The binder covered a mostly helical surface on an archaeal Translin family protein, where hydrophobic patches lay among lysines, arginines and a few acidic side chains.

Target sequence: MAKKQKKAEGRQVNLQKASVRQQISYTNLLDKKDLEDIRNRMNEFDKQREILIKLGRDVIKLSKQIIYCSHRNELEEAERLSKEIKRLVEEENKIVEANPKLIYSGSFKVDVQEYVEAMCYFEFVKNKRIPSHKELKVGGEHYLLGLCDLTGELTRNAVNSGINADYKQILLIKELVSEIYGELLKFDFGNGDLRKKFDGIKYELKKIEDLVLELKLKDRV

Starting minibinder, 64 residues: SRRLLRLAEELEDAYQDFEDAYEVYYNNSGEFEDDEDALERAKDRMNDTFRELYDALMEYIRGL

Backbone model:
Amino acid sequence: MAKKQKKAEGRQVNLQKASVRQQISYTNLLDKKDLEDIRNRMNEFDKQREILIKLGRDVIKLSKQIIYCSHRNELEEAERLSKEIKRLVEEENKIVEANPKLIYSGSFKVDVQEYVEAMCYFEFVKNKRIPSHKELKVGGEHYLLGLCDLTGELTRNAVNSGINADYKQILLIKELVSEIYGELLKFDFGNGDLRKKFDGIKYELKKIEDLVLELKLKDRV
Amino acid sequence: SRRLLRLAEELEDAYQDFEDAYEVYYNNSGEFEDDEDALERAKDRMNDTFRELYDALMEYIRGL
């Protein structure tokens, strides 16, 4: 430090060698290329997270539209939307596969859960079946969360079916919600979102059971 | 029944309002208290409207 001045001219003999000390550069104490590599990786992760967030918004929007169309029996439009949403979820899956830490993104959990609910509800209305988590290409926990939420949409369908005197549909929904509840009883859920949603299914099932009981008392089913 | 049809329309409106409030809340990542408050109000309205419709349907069926 203190030797910036005038030492360069030099000591040509041994003293000159000793007096020609290189100025210590303090700008090279860090490995700047290593820091650049860290910055690039962090920037790439942030870019992928932003893409995942944008895809998730579209997935939620399409899920809402699929459920809306399914309630209205607009199945050609729901089918078109289902093909679009599957493409978006596949893109999300590729991002998460390449960047596994993104699986913990709250936006990804929420949109995949909505996707499961929407696709299960659409397939129920169209084909009277519930697709598996493998068919939907989703994780098991997201699938179970979506199944729990599906019972709310099924309860709304049962009420609307009662308004329209479609009592056979109410019986079908009772059997499905009962099966969902019975199968989920076999799991040992810890405390958390799954436990809370699972515990709520009993209230949905009770509403549907009471509806069916009244219809039986009136000899309508 | 005209009452059931009116309540069904009210529930559809309340459900759509809830979905709209949810979309705003989600798109802002839950950062704004006003969005959370709006979501909670829309949820309460939807739940109340559903209960009213369900009770009306049960009453209708009991009268068959």

All structures and binding effects here were computed rather than measured.

On the binder's first helix, Tyr26 lay against the target's Arg57, Ile60, Ser107 and Val110, while binder Glu12 and Tyr15 met target Arg156. The second helix laid Phe50, Leu53, Tyr54, Leu57, Met58 and Ile61 along a stretch including the target's Val159, Ile163, Lys207, Leu211 and Leu215. Each mutant was made from the best binder so far, the parent.

Relative to the starting design, leucine 11 to alanine with asparagine 27 to tyrosine seemed to leave predicted binding unaffected. Ala11 lost touch with target Arg156, while Tyr27 kept the backbone hydrogen bond and packing with target Arg57. Neither original side chain appeared essential, and the parent stayed.

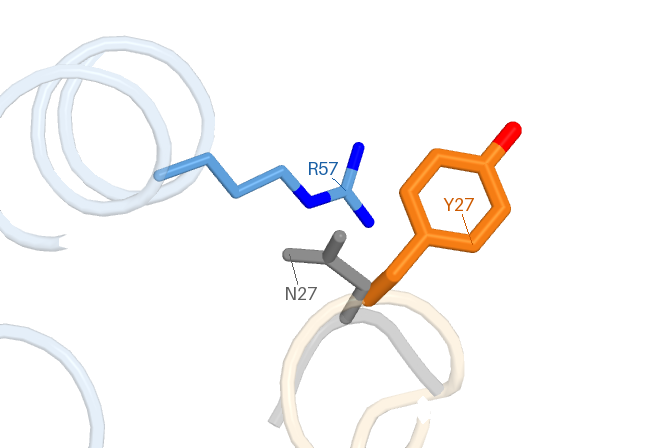
Asparagine 27 to tyrosine beside target Arg57, with the old side chain gray, the new one orange and the target blue. In every panel, a dashed line is a polar contact in that particular model; some don't hold up in repeat predictions, and the text doesn't count them.

The mutant carrying serine 29 to glycine and methionine 46 to lysine was predicted to bind better. Neither position touched the target steadily, before or after, and some first-helix contacts disappeared, so the contacts did not explain the gain. Glycine may have eased the loop, or lysine suited the second helix. This became the parent.

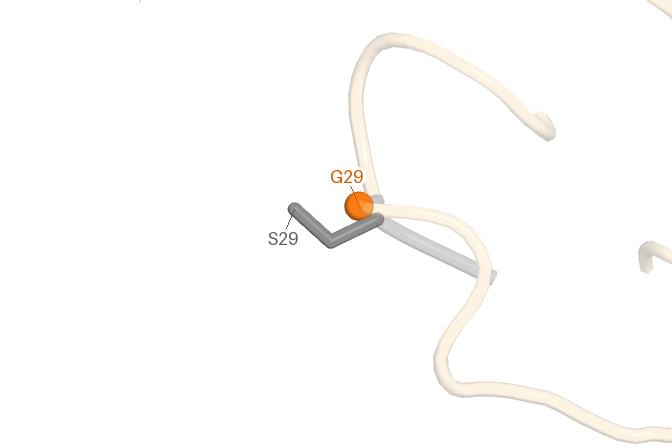
Serine 29 to glycine, with no target residue near enough to draw.

Modelled with the target, the mutant combining tyrosine 26 to glutamate and leucine 53 to phenylalanine looked a far weaker binder. Glu26 gave up all the tyrosine's packing and its hydrogen bond to the backbone of target Ser107. Phe53 still met target Val159 and Ile163 and added Asn160. The missing ring seemed the likelier cause, though the mutations were not separated.

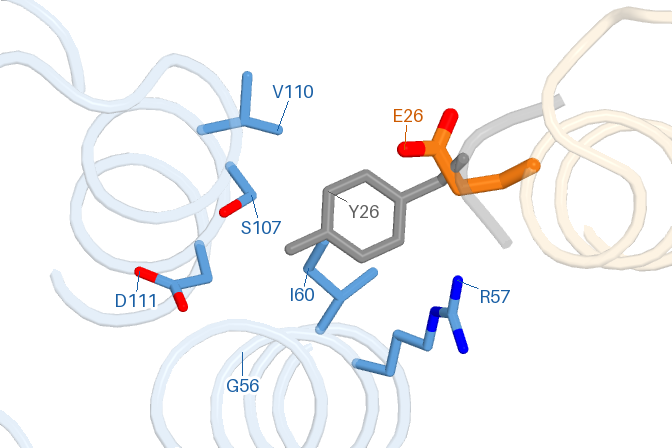
Tyrosine 26 to glutamate among target Arg57, Ile60, Ser107 and Val110.

Applied to the parent, glutamate 19 to tryptophan with tyrosine 54 to glutamine disfavored predicted binding. Trp19 still rested on target Lys64, but without the salt bridge or backbone hydrogen bond. Gln54 only grazed target Lys207, where tyrosine had packed and bonded to the backbone. Either loss could have mattered.

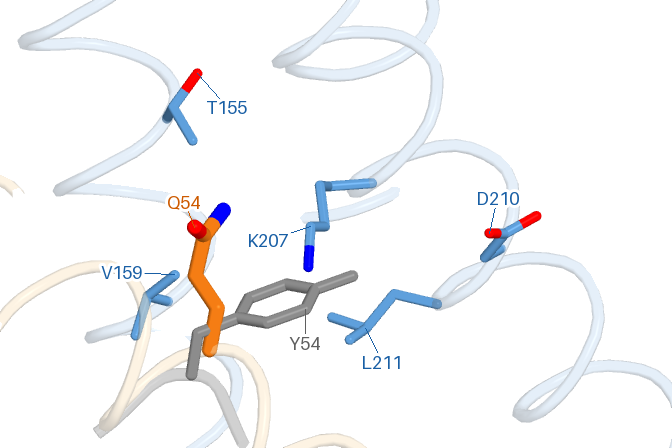
Tyrosine 54 to glutamine near target Thr155, Val159 and Lys207.

In silico, glutamate 19 to leucine with leucine 57 to isoleucine lowered affinity sharply. Leu19 could not pair charges with target Lys64. Binder Leu57 had nestled among target Val159, Gly162, Ile163 and Leu211, whereas isoleucine reached only Ile163, perhaps because it branches closer to the backbone. Binder Tyr26 also lost part of its hold.

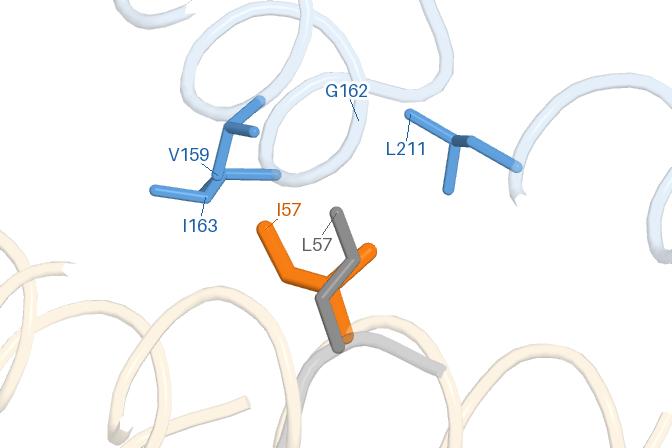
Leucine 57 to isoleucine among target Val159, Gly162, Ile163 and Leu211.

With tyrosine 26 to phenylalanine and leucine 57 to tyrosine, the binder was expected to grip far worse. Phe26 kept the ring's packing but lost the hydrogen bond to target Ser107. Tyr57 bonded to the backbone of target Gly162 yet left Val159, possibly too large to sit as leucine had.

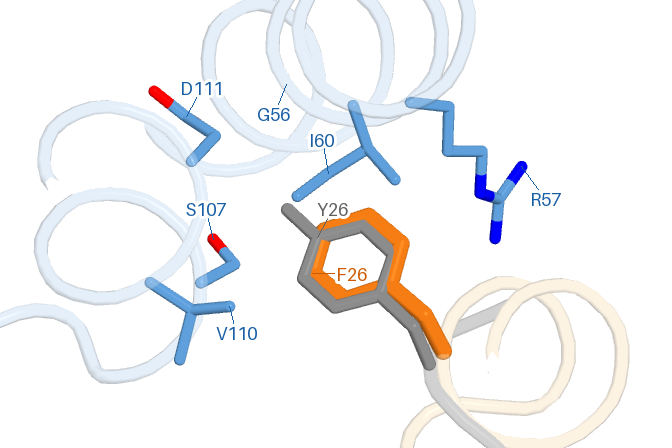
Tyrosine 26 to phenylalanine beside target Gly56, Arg57, Ile60, Ser107 and Val110.

Against the parent, glutamate 23 to lysine with leucine 57 to asparagine seemed to strongly disfavor the modelled complex. The binder could not be placed reliably, leaving no contacts to read. Plausibly, polar asparagine suited the hydrophobic patch poorly, or the new lysine was repelled by target Lys61 and Lys64.

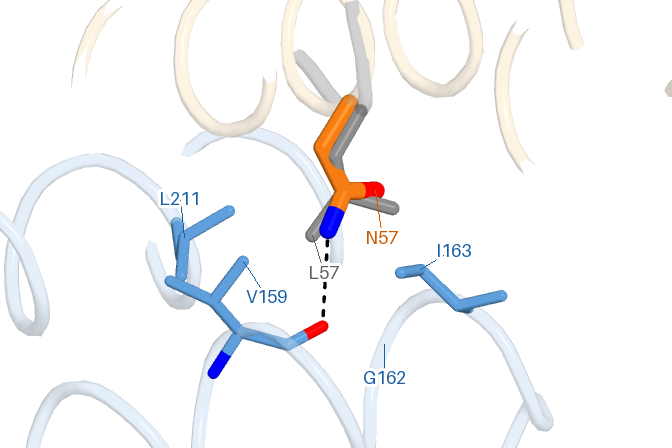
Leucine 57 to asparagine, shown with target Val159, Gly162, Ile163 and Leu211.

The mutant with tyrosine 15 to aspartate and tyrosine 54 to leucine was computed to bind much worse. Asp15 traded packing on target Arg156 for a salt bridge. Leu54 touched target Lys207 and Leu211 but lacked tyrosine's backbone hydrogen bond. The new charge pair apparently could not make up for losing the aromatic side chains.

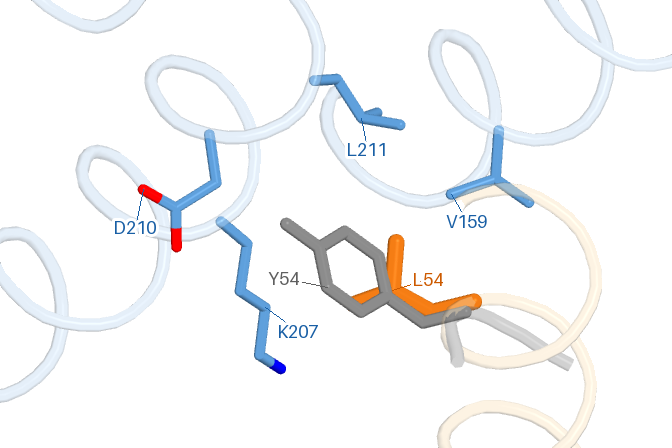
Tyrosine 54 to leucine near target Val159, Lys207, Asp210 and Leu211.

Modelled in complex, tyrosine 15 to tryptophan with leucine 53 to isoleucine gave a seemingly weaker binder. Trp15 kept target Arg156 and added Glu153, while Ile53 retained leucine's partners. These contacts offered no clear explanation, though binder Glu19 now lay near target Glu153, a possible source of repulsion.

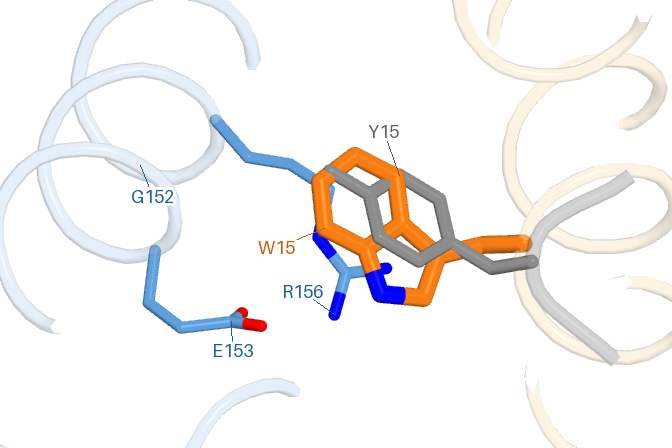
Tyrosine 15 to tryptophan beside target Gly152, Glu153 and Arg156.

Introduced into the parent, phenylalanine 18 to glutamate with glutamate 23 to leucine favored predicted binding. On the first helix, position 18 had no lasting target contact either way, and position 23 went from brushing target Lys61 and Lys64 to brushing Ile60 and Lys61. Binder Glu19 even lost its salt bridge to target Lys64, so the contacts left the gain unexplained. Both mutations were carried forward.

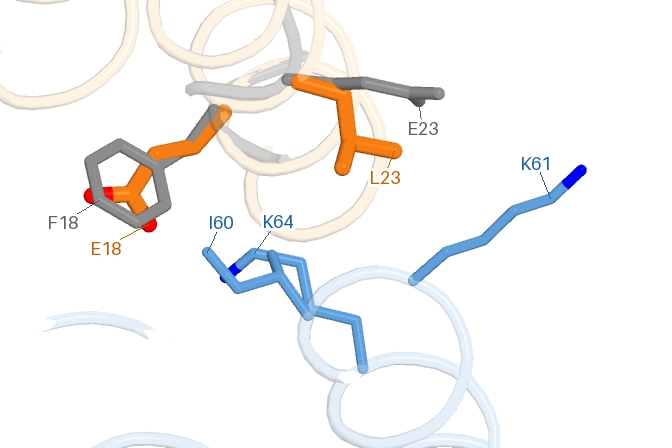
Glutamate 23 to leucine and phenylalanine 18 to glutamate, with target Ile60, Lys61 and Lys64.

In silico, tyrosine 25 to phenylalanine with tyrosine 26 to phenylalanine left affinity about the same, and the parent stayed. Position 25 remained off the interface, and Phe26 preserved the packing without the hydrogen bond to target Ser107. That suggested the ring mattered more than its hydroxyl, and pointed to Tyr57 as the likelier problem in the earlier Phe26 mutant.

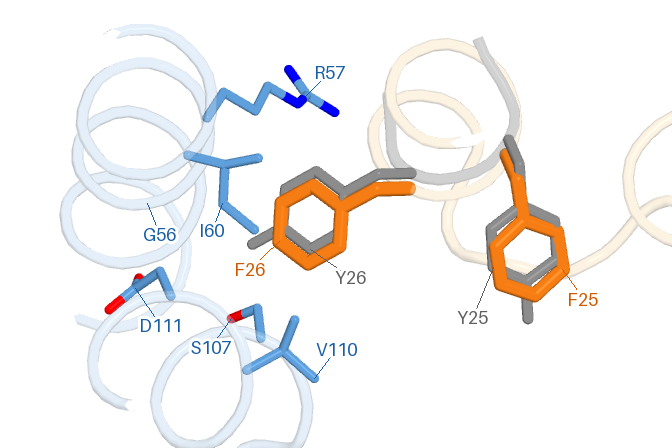
Tyrosines 25 and 26 to phenylalanine, with target Arg57, Ile60, Ser107 and Val110.

With tyrosine 15 to arginine and isoleucine 61 to glutamate, the predicted grip was far poorer. No dependable binding arrangement emerged. Binder Tyr15 had leaned on target Arg156, and binder Ile61 on target Glu214 and Leu215, so each mutation may have replaced useful packing with repulsion between like charges.

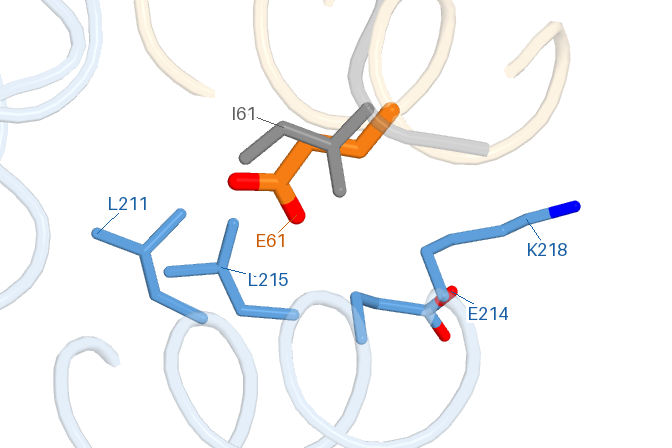
Isoleucine 61 to glutamate, laid onto the parent's pose near target Leu211, Glu214, Leu215 and Lys218.

Relative to the parent, alanine 8 to isoleucine with leucine 57 to phenylalanine was predicted to greatly disfavor complex formation. Ile8 packed against target Ile163, which alanine had only skimmed, and Phe57 kept all of leucine's partners. Extra bulk may nevertheless have shifted the binder, since its Glu12 lost the salt bridge to target Arg156.

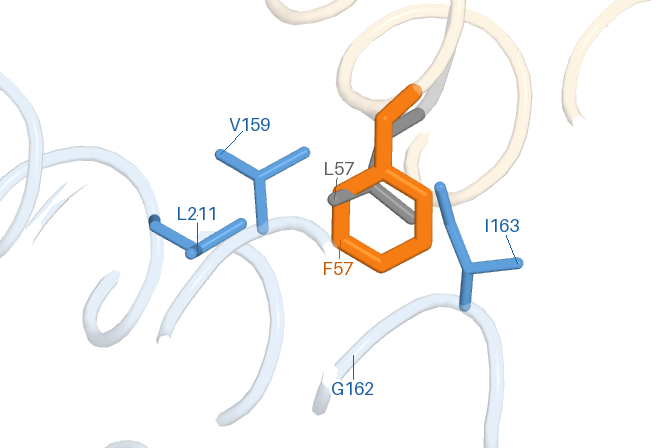
Leucine 57 to phenylalanine among target Val159, Gly162, Ile163 and Leu211.

The mutant bearing glutamate 12 to alanine and leucine 64 to glycine was expected to bind worse. Ala12 forfeited the salt bridge with target Arg156. At the binder's tail, Gly64 exchanged packing against target Lys218 and Arg220 for a backbone hydrogen bond to the latter. Either trimmed side chain could have been responsible.

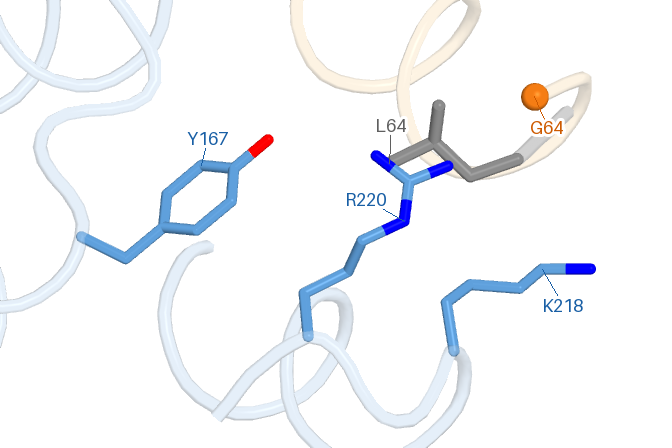
Leucine 64 to glycine near target Tyr167, Lys218 and Arg220.

Modelled with the target, tyrosine 15 to proline with phenylalanine 50 to alanine yielded a seemingly much weaker binder. Pro15 scarcely reached target Arg156, and Ala50 lost the ring's contacts with target Val159 and Lys207. Besides the lost packing, proline may have distorted the first helix.

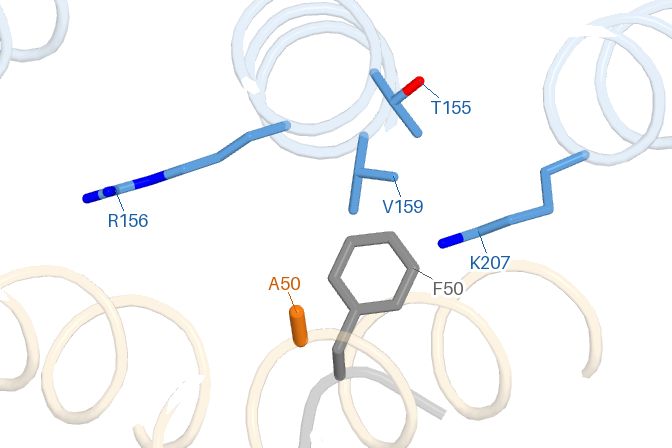
Phenylalanine 50 to alanine beside target Thr155, Arg156, Val159 and Lys207.

The best design overall, predicted to bind better than the start, carried phenylalanine 18 to glutamate, glutamate 23 to leucine, serine 29 to glycine and methionine 46 to lysine.

Final sequence: SRRLLRLAEELEDAYQDEEDAYLVYYNNGGEFEDDEDALERAKDRKNDTFRELYDALMEYIRGL

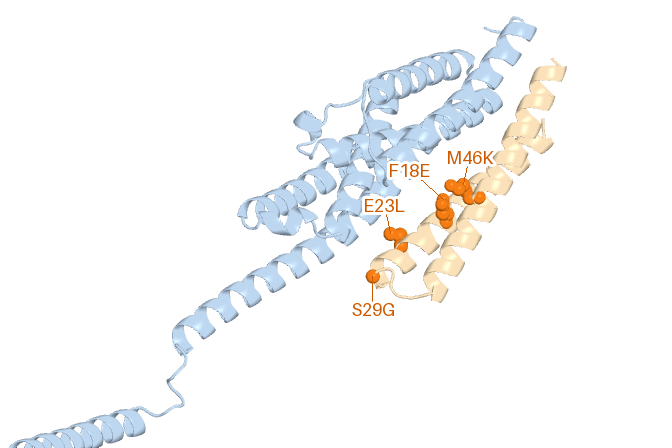
The final complex, with the target pale blue, the binder pale orange and side chains changed from the start as orange spheres.

The predictions favored keeping the contact residues intact, with gains coming only from paired mutations at or beyond the edge of the interface. Because every mutation had a partner, preferences at single positions remained inferences. On the binder's first helix, they favored an aromatic ring at 26, tyrosine or phenylalanine, against target Ile60 and Val110, and binder Glu12 and Tyr15 facing target Arg156. On the second helix, they favored Phe50 and Tyr54 by target Lys207, and aliphatic Leu53, Leu57 and Ile61 along the target's hydrophobic stretch, followed by Leu64 at the binder's tail.

Binder Leu57 gave the most consistent signal, as every mutant replacing it fared far worse in the predictions, whether the substitute was polar, larger or differently branched. The predictions also argued against stripping rings from the interface, putting proline within a helix, and setting like charges opposite the target's Arg156 or Glu214.